Engineer: The target is a winged helix-turn-helix transcriptional regulator from Mucilaginibacter. Its site spans several helices and a pair of strands joined by a loop, and our binder is an 85-residue minibinder.

Target sequence: MAQKKTEEFSYPDQFISDVSIALSHPGRISIIRIIARKPGITTGELVEFLPFAQSTVSHHLKELIKTELISVSIDGKRSLYTLNENMWSRFARHYGRLVEELGIPDSHEAEPEQH

Starting binder: HPDRRRIEELTAEAERIIDQVKALDAQEPDGEGGARRQRKRRAERVVAFIDTFEELDKEGKRQGVDLDPVVAALRRRLKDANFSQ

Here is the predicted structure of the unmutated complex.
């Protein structure tokens, strides 16, 4: 039995999967929204907006860094966070293409040109 | 001094990780699959750096050591590696 390998799947599917894992926690979605509004925010500043201890916020930030959805820069002893806009644009493109390929109407109503 | 050795070890590890990121950024990946694997390896190194940097800060606080010279040296190396890409 061959071991299951991710390289047997298309790059867009692998990429969507990687990003989906990073987004699988609502706390990380909240962090993303805050970073979008406040580029360059520090971990300490983020904690003020979230119902998490600082160690939990730091863990979530590392999960987001693993997929490069956010970028980090070091300023003195502080880590500053921004969105990685290139990765978000890439995700939106691949995920949007997936949704279009599914051919799902907005509701149970039929689309005139859907096949 | 044994306590200083710990800070020196963490600093050296942080510097080594920065060099690993720079080395990864200098590689040309093979197609989109290679690029994905390279980005994953790079991101793992960035997380390792953050872990090491946090431990370094914790150790400096525990010892009451001024880490400003260490931080300055790391910042110069971080800039050279273009960490945020």
């Amino acid at each position: 039995m061959a071991q299951k390998k991710t390289e047997e799947f298309s790059y867009p599917d692998q990429f969507i999967s990687d990003v989906s894992i990073a987004l699988s926690h609502p706390g990380r979605i909240s962090i993303i929204r805050i970073i979008a509004r406040k580029p360059g925010i520090t971990t300490g500043e983020l904690v003020e907006f979230l119902p998490f201890a600082q160690s939990t916020v730091s863990h979530h930030l590392k999960e987001l860094i693993k997929t490069e959805l956010i970028s980090v820069s070091i300023d003195g002893k502080r880590s500053l966070y921004t969105l990685n806009e290139n990765m978000w644009s890439r995700f939106a493109r691949h995920y949007g293409r997936l949704v279009e390929e599914l051919g799902i109407p907005d509701s149970h109503e039929a689309e005139p040109e859907q096949h | 001094h044994p306590d200083r050795r710990r800070i020196e070890e963490l600093t050296a590890e942080a510097e080594r990780i920065i060099d690993q990121v720079k080395a990864l950024d200098a590689q040309e990946p093979d197609g989109e699959g290679g690029a994905r694997r390279q980005r994953k390896r790079r991101a793992e190194r960035v997380v390792a750096f953050i872990d090491t940097f946090e431990e370094l800060d914790k150790e400096g606080k525990r010892q009451g050591v001024d880490l400003d010279p260490v931080v300055a040296a790391l910042r110069r190396r971080l800039k050279d590696a273009n960490f945020s890409q």

How do they fit together?

Analyst: None of these binders has been made or assayed, so every structure and effect on binding is a prediction. Binder helix 2 runs from the target's Tyr11 and Asp18, past Lys62 and Ile65, to Ile74 on a strand. Helix 3 meets that strand and the adjoining loop. Each mutant is built on and compared with the reference, the best design so far.

Engineer: What does D57R do? The binder's Asp57, in helix 2, only grazes target Lys77.

Analyst: Predicted affinity is about the same, so the starting design remains the reference. Arg57 lies against Lys77 and hydrogen-bonds to its backbone, a gain perhaps offset by bringing positive charges together.

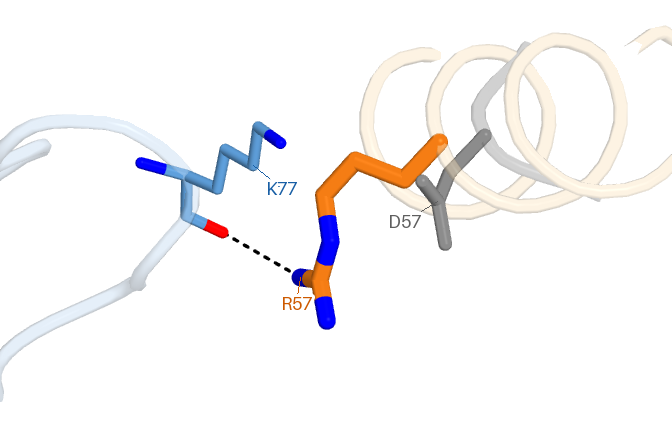
D57R near Lys77, with the old side chain gray, the new one orange and the target residue blue. Each close-up shows one of several predicted models, with close polar atoms joined by dashes; a bond that most other predictions lack is treated as absent in the text.

Engineer: And E54L? Glu54, in binder helix 2, has a hydrogen bond to target Ser58 and a salt bridge with Lys62.

Analyst: Predicted affinity decreases sharply, and the mutant cannot be placed reliably on the target. Leucine can form neither polar interaction, which probably explains the loss.

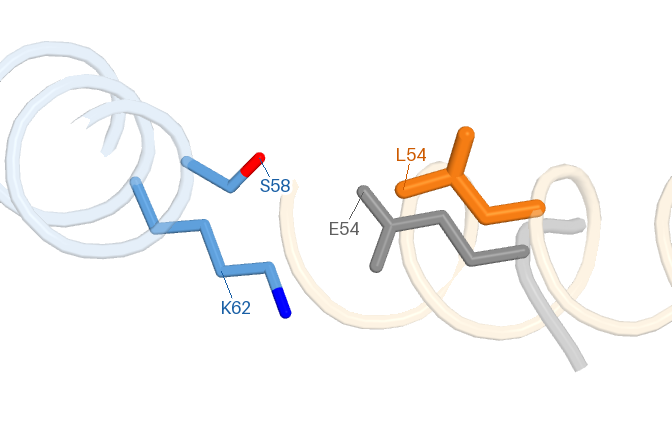
E54L with target Ser58 and Lys62.

Engineer: V47L changes a valine in the same helix that rests against target Lys62 and Ile65. What follows?

Analyst: A large decrease in predicted affinity, with no dependable bound structure. Leucine is also hydrophobic, so its extra length or different branching is the likely problem.

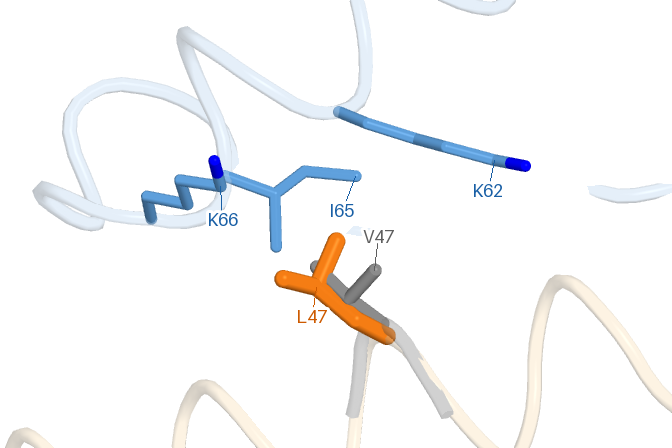
V47L with target Lys62, Ile65 and Lys66.

Engineer: In binder helix 3, Leu78 contacts target Ile74. How does L78A fare?

Analyst: Predicted affinity decreases, and the binding geometry is uncertain. Alanine is presumably too short to cover the hydrophobic side chain of Ile74.

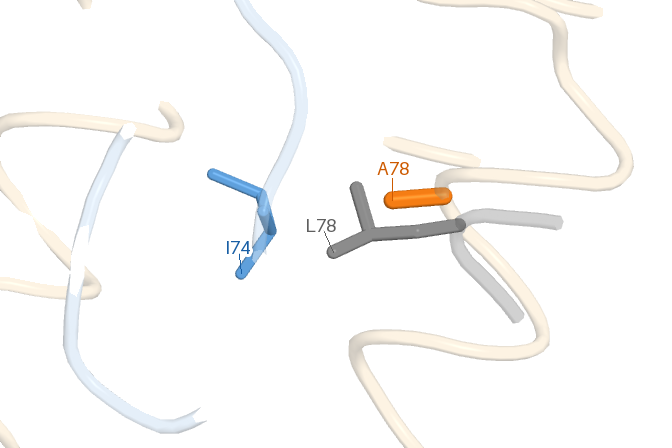
L78A beside target Ile74.

Engineer: Nearby, binder Arg75 brushes target Gly76. What about R75K?

Analyst: There is little change in predicted affinity, and arginine stays. The lysine makes only marginal contact with target Asp75. Exchanging positive side chains at this edge seems to matter little.

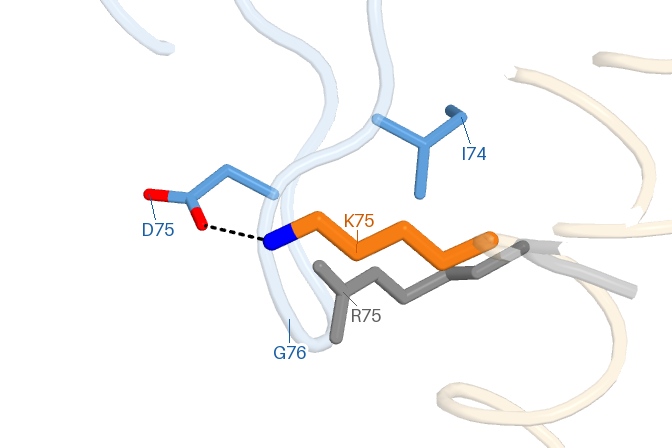
R75K with target Ile74, Asp75 and Gly76.

Engineer: Ala43, in binder helix 2, sits against target Lys66. What happens with A43W?

Analyst: Predicted affinity decreases greatly, and no trustworthy arrangement emerges. The helix probably approaches the target too closely here to accommodate tryptophan's rings.

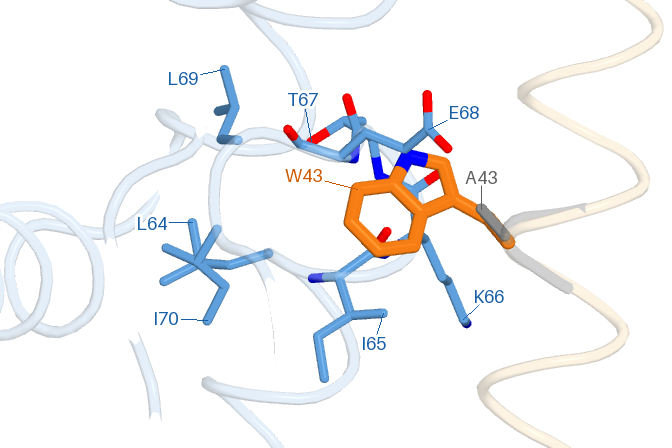
A43W laid onto the reference pose, with target Leu64, Ile65, Lys66, Thr67, Glu68, Leu69 and Ile70.

Engineer: Near the start of that helix, Glu32 leans on target Tyr11. What does E32T do?

Analyst: It decreases predicted affinity and leaves the binder's placement unclear. Threonine is shorter, uncharged and less favorable in a helix, but the contacts do not establish which difference matters.

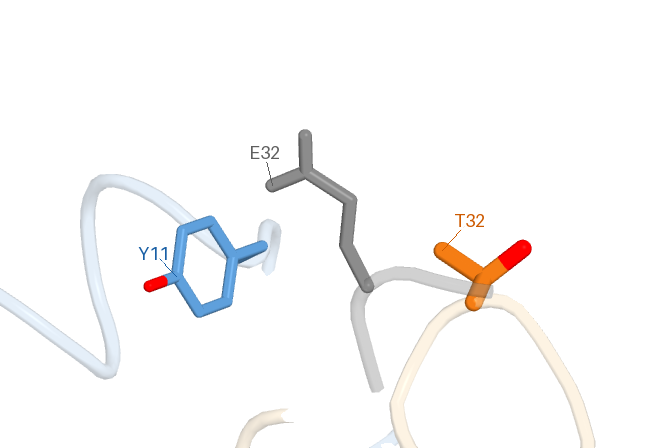
E32T laid onto the reference pose, with target Tyr11.

Engineer: A43R puts arginine in place of the binder alanine facing target Lys66. How does it compare?

Analyst: The decrease in predicted affinity is large, and the complex is not modelled with confidence. Repulsion from Lys66 may contribute, but since neutral tryptophan also fares badly, lack of room is the simpler inference.

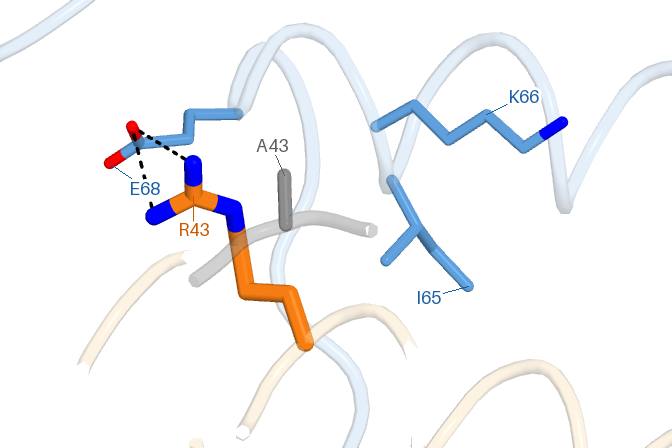
A43R with target Ile65, Lys66 and Glu68.

Engineer: Arg36, in binder helix 2, contacts target Tyr11 and Gln14, hydrogen-bonds to Gln14 and forms a salt bridge with Asp18. What about R36T?

Analyst: Predicted affinity holds roughly steady, so we keep the starting design. Thr36 scarcely reaches Tyr11, which also loses its contact with binder Glu32 and its hydrogen bond from binder Arg39. Arg39 gains a salt bridge with target Glu68, however, which may compensate.

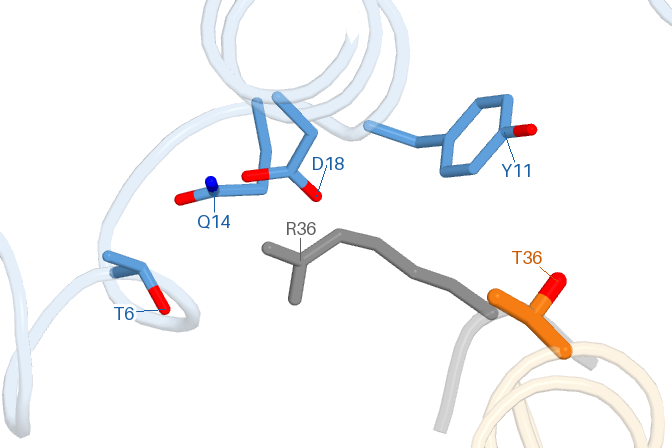
R36T with target Thr6, Tyr11, Gln14 and Asp18.

Engineer: Further along helix 2, Ile50 meets Val72 on a target strand. What comes of I50L?

Analyst: Predicted affinity increases, and this mutant becomes the reference. Leu50 still meets Val72. Elsewhere, binder Arg39 gains the salt bridge with target Glu68, and binder Glu32 leaves target Tyr11. Those shifts also accompany R36T, so they do not readily explain the gain. Leucine may fit better or favor the helix more than isoleucine does.

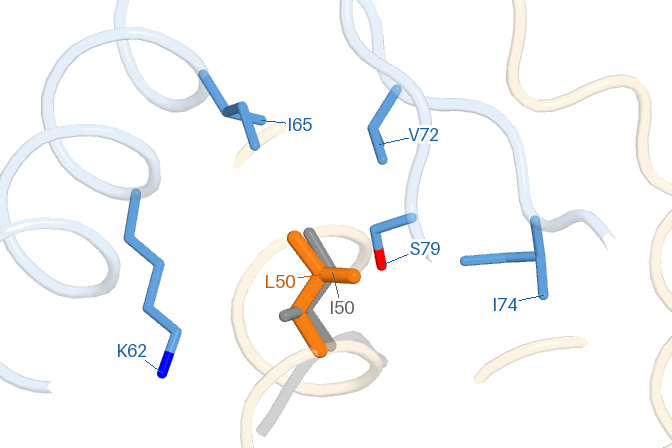
I50L with target Lys62, Ile65, Val72, Ile74 and Ser79.

Engineer: Its neighbor in the binder, Phe49, lies against target Ile74. How does F49R do?

Analyst: Predicted affinity decreases steeply, with no reliable bound model. A flexible, charged side chain is probably a poor replacement for a flat ring over this hydrophobic residue.

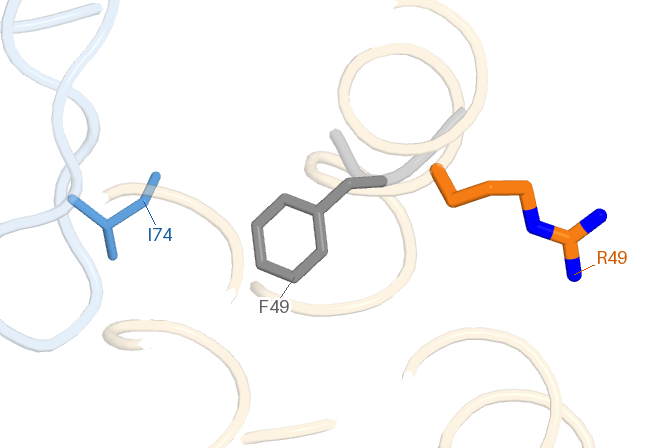
F49R laid onto the reference pose, with target Ile74.

Engineer: In this reference, Val71 of binder helix 3 contacts the target loop at Gly76 and Lys77. And V71L?

Analyst: That substitution decreases predicted affinity. Leu71 only skims Gly76, and distant binder Arg36 loses its packing against target Gln14. The longer side chain may fit the loop less well and shift the binder.

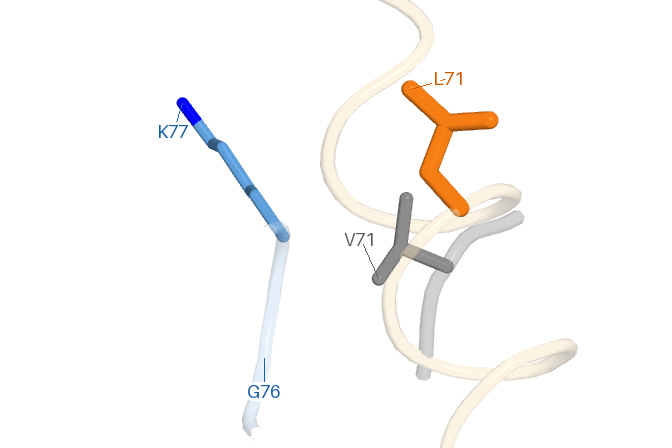
V71L with target Gly76 and Lys77.

Engineer: Asp51, in binder helix 2, rests on target Lys62 and forms a salt bridge with it. What does D51E change?

Analyst: Predicted affinity is essentially unchanged, and aspartate stays. Glu51 keeps the contact but loses the salt bridge. That bridge may be dispensable because binder Glu54 also pairs with Lys62.

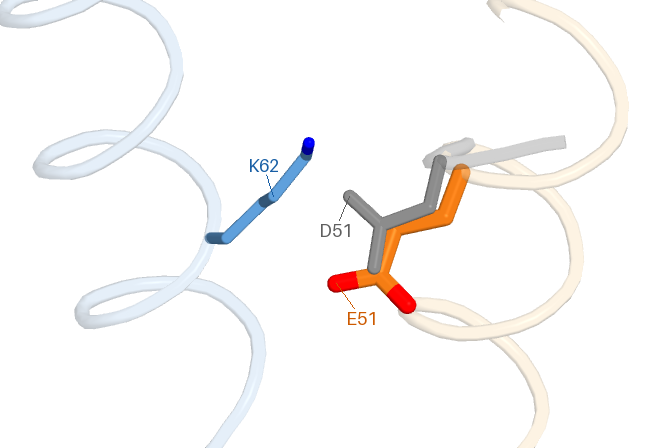
D51E beside target Lys62.

Engineer: Binder Arg75 now lies against target Asp75 and Gly76, with a salt bridge to the aspartate. What about R75Y?

Analyst: Predicted affinity decreases. The tyrosine contacts target Ile74 and Asp75 but cannot form the salt bridge. Given that lysine is tolerated in the starting design, positive charge appears more useful here than a ring.

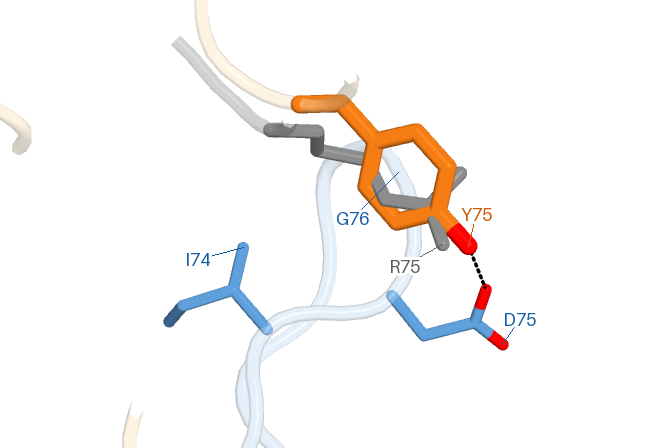
R75Y with target Ile74, Asp75 and Gly76.

Engineer: F49Q swaps the binder phenylalanine over target Ile74 for glutamine. What is the result?

Analyst: A large decrease in predicted affinity, and an unresolved binding mode. Glutamine is neutral, so what it shares with arginine, the loss of the hydrophobic ring, is the likely cause.

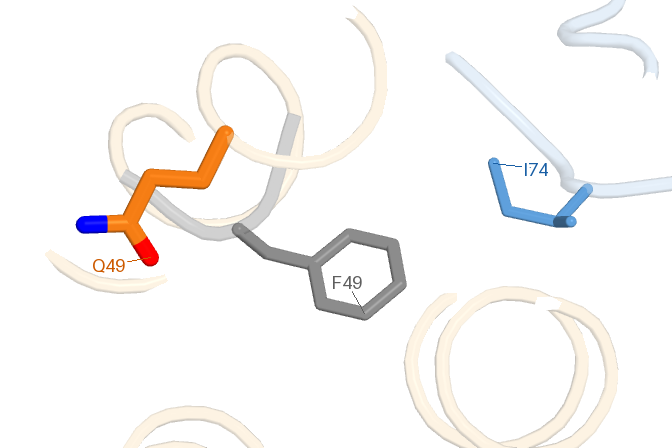
F49Q laid onto the reference pose, with target Ile74.

Engineer: Arg39, in binder helix 2, contacts target Glu68 and forms a salt bridge with it, while sitting near the target's positive Arg90. How does R39Y fare?

Analyst: Predicted affinity decreases strongly, and the new contacts cannot be assigned with confidence. Losing the Glu68 pairing, or fitting in a rigid ring, may cost more than any relief from repulsion is worth.

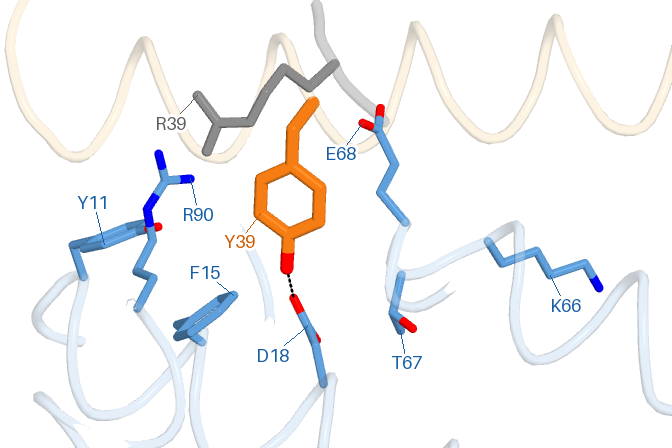
R39Y with target Tyr11, Phe15, Asp18, Lys66, Thr67, Glu68 and Arg90.

Engineer: What about R36Y? Binder Arg36 still contacts target Tyr11, hydrogen-bonds to Gln14 and pairs with Asp18.

Analyst: Predicted affinity increases, so R36Y joins I50L in the reference. Tyr36 lies against target Tyr11, Gln14 and now Phe15, and hydrogen-bonds to Asp18. Its ring probably suits this aromatic patch, while its hydroxyl keeps a polar link in place of the salt bridge.

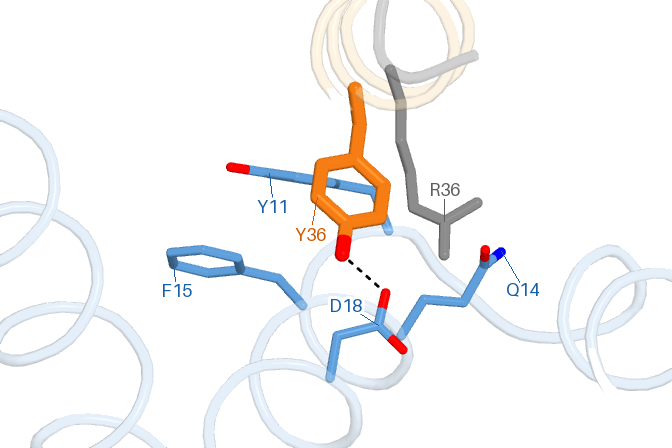
R36Y with target Tyr11, Gln14, Phe15 and Asp18.

Engineer: F49Y adds a hydroxyl to the binder ring that contacts target Ile74. What happens?

Analyst: The substitution increases predicted affinity and is carried forward. Tyr49 stays on Ile74, while its surroundings rearrange. Binder Leu50 moves from target Val72 to Ile74, binder Phe83 joins it there, and binder Ser84 hydrogen-bonds to the Ile74 backbone. Meanwhile, binder Phe53 leaves Ile74, and binder Arg75 loses its packing against target Asp75. The benefit may come from keeping the ring while drawing in the binder's tail, since the hydroxyl has no evident partner on the target.

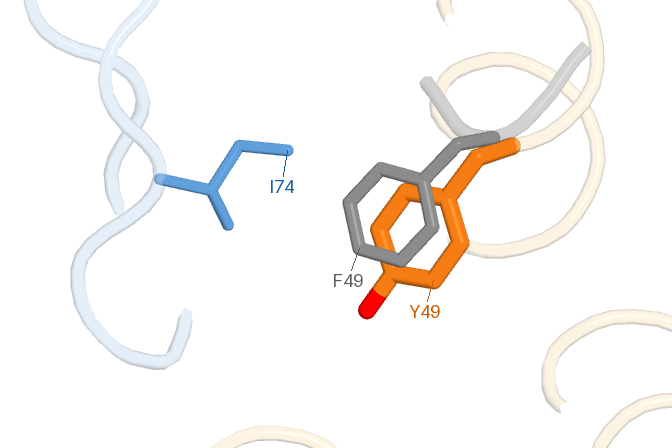
F49Y beside target Ile74.

Engineer: Binder Val47 now sits among target Lys62, Ile65 and Lys66. What does V47D do?

Analyst: Predicted affinity decreases sharply, with no credible placement of the binder. Despite the lysines' positive tips, this spot probably presents their hydrocarbon stems alongside Ile65. Together with V47L, that suggests a need for a compact, nonpolar side chain.

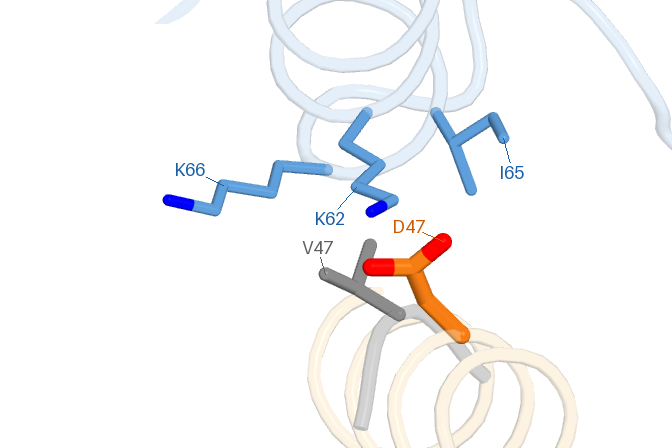
V47D laid onto the reference pose, with target Lys62, Ile65 and Lys66.

Engineer: Which design is best overall?

Analyst: The one combining R36Y, F49Y and I50L. Its predicted affinity is far higher than that of the starting design, and its interface is modelled with confidence.

Final binder: HPDRRRIEELTAEAERIIDQVKALDAQEPDGEGGAYRQRKRRAERVVAYLDTFEELDKEGKRQGVDLDPVVAALRRRLKDANFSQ

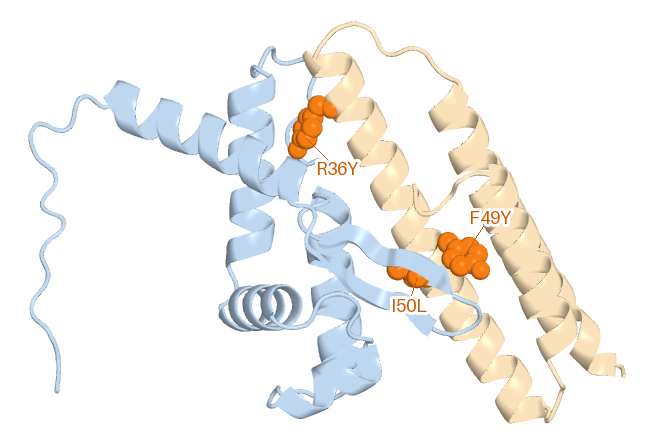
The final complex, with the target pale blue, the binder pale orange and the side chains that differ from the start as orange spheres.

Engineer: So what does this target want from a binder?

Analyst: The predictions favor hydrophobic cover for target Ile74, supplied by an aromatic ring at binder position 49, preferably tyrosine, and leucines at 50 and 78, with Phe83 and Ser84 closing in from the tail. At the other end, they favor tyrosine at 36, which reaches target Tyr11, Phe15 and Asp18. Where the surfaces appear to come close, they favor compact side chains: binder Ala43 and Val47 against the target helix bearing Ile65, and binder Val71 against the loop.

Around that packing, they favor complementary charges, with binder Glu54 facing target Ser58 and Lys62, binder Arg39 facing target Glu68, and a positive residue at binder position 75 near target Asp75. Glutamate is also preferred to threonine at 32, while 51 and 57 tolerate the substitutions tried.

The changes to avoid, by these predictions, are added bulk at 43, 47 or 71, negative charge at 47, loss of the ring at 49, shortening at 78, and uncharged replacements at 39, 54 or 75. Shape seems to count as much as chemical class: a modest change to leucine increases predicted affinity at 50 but decreases it at 47 and 71.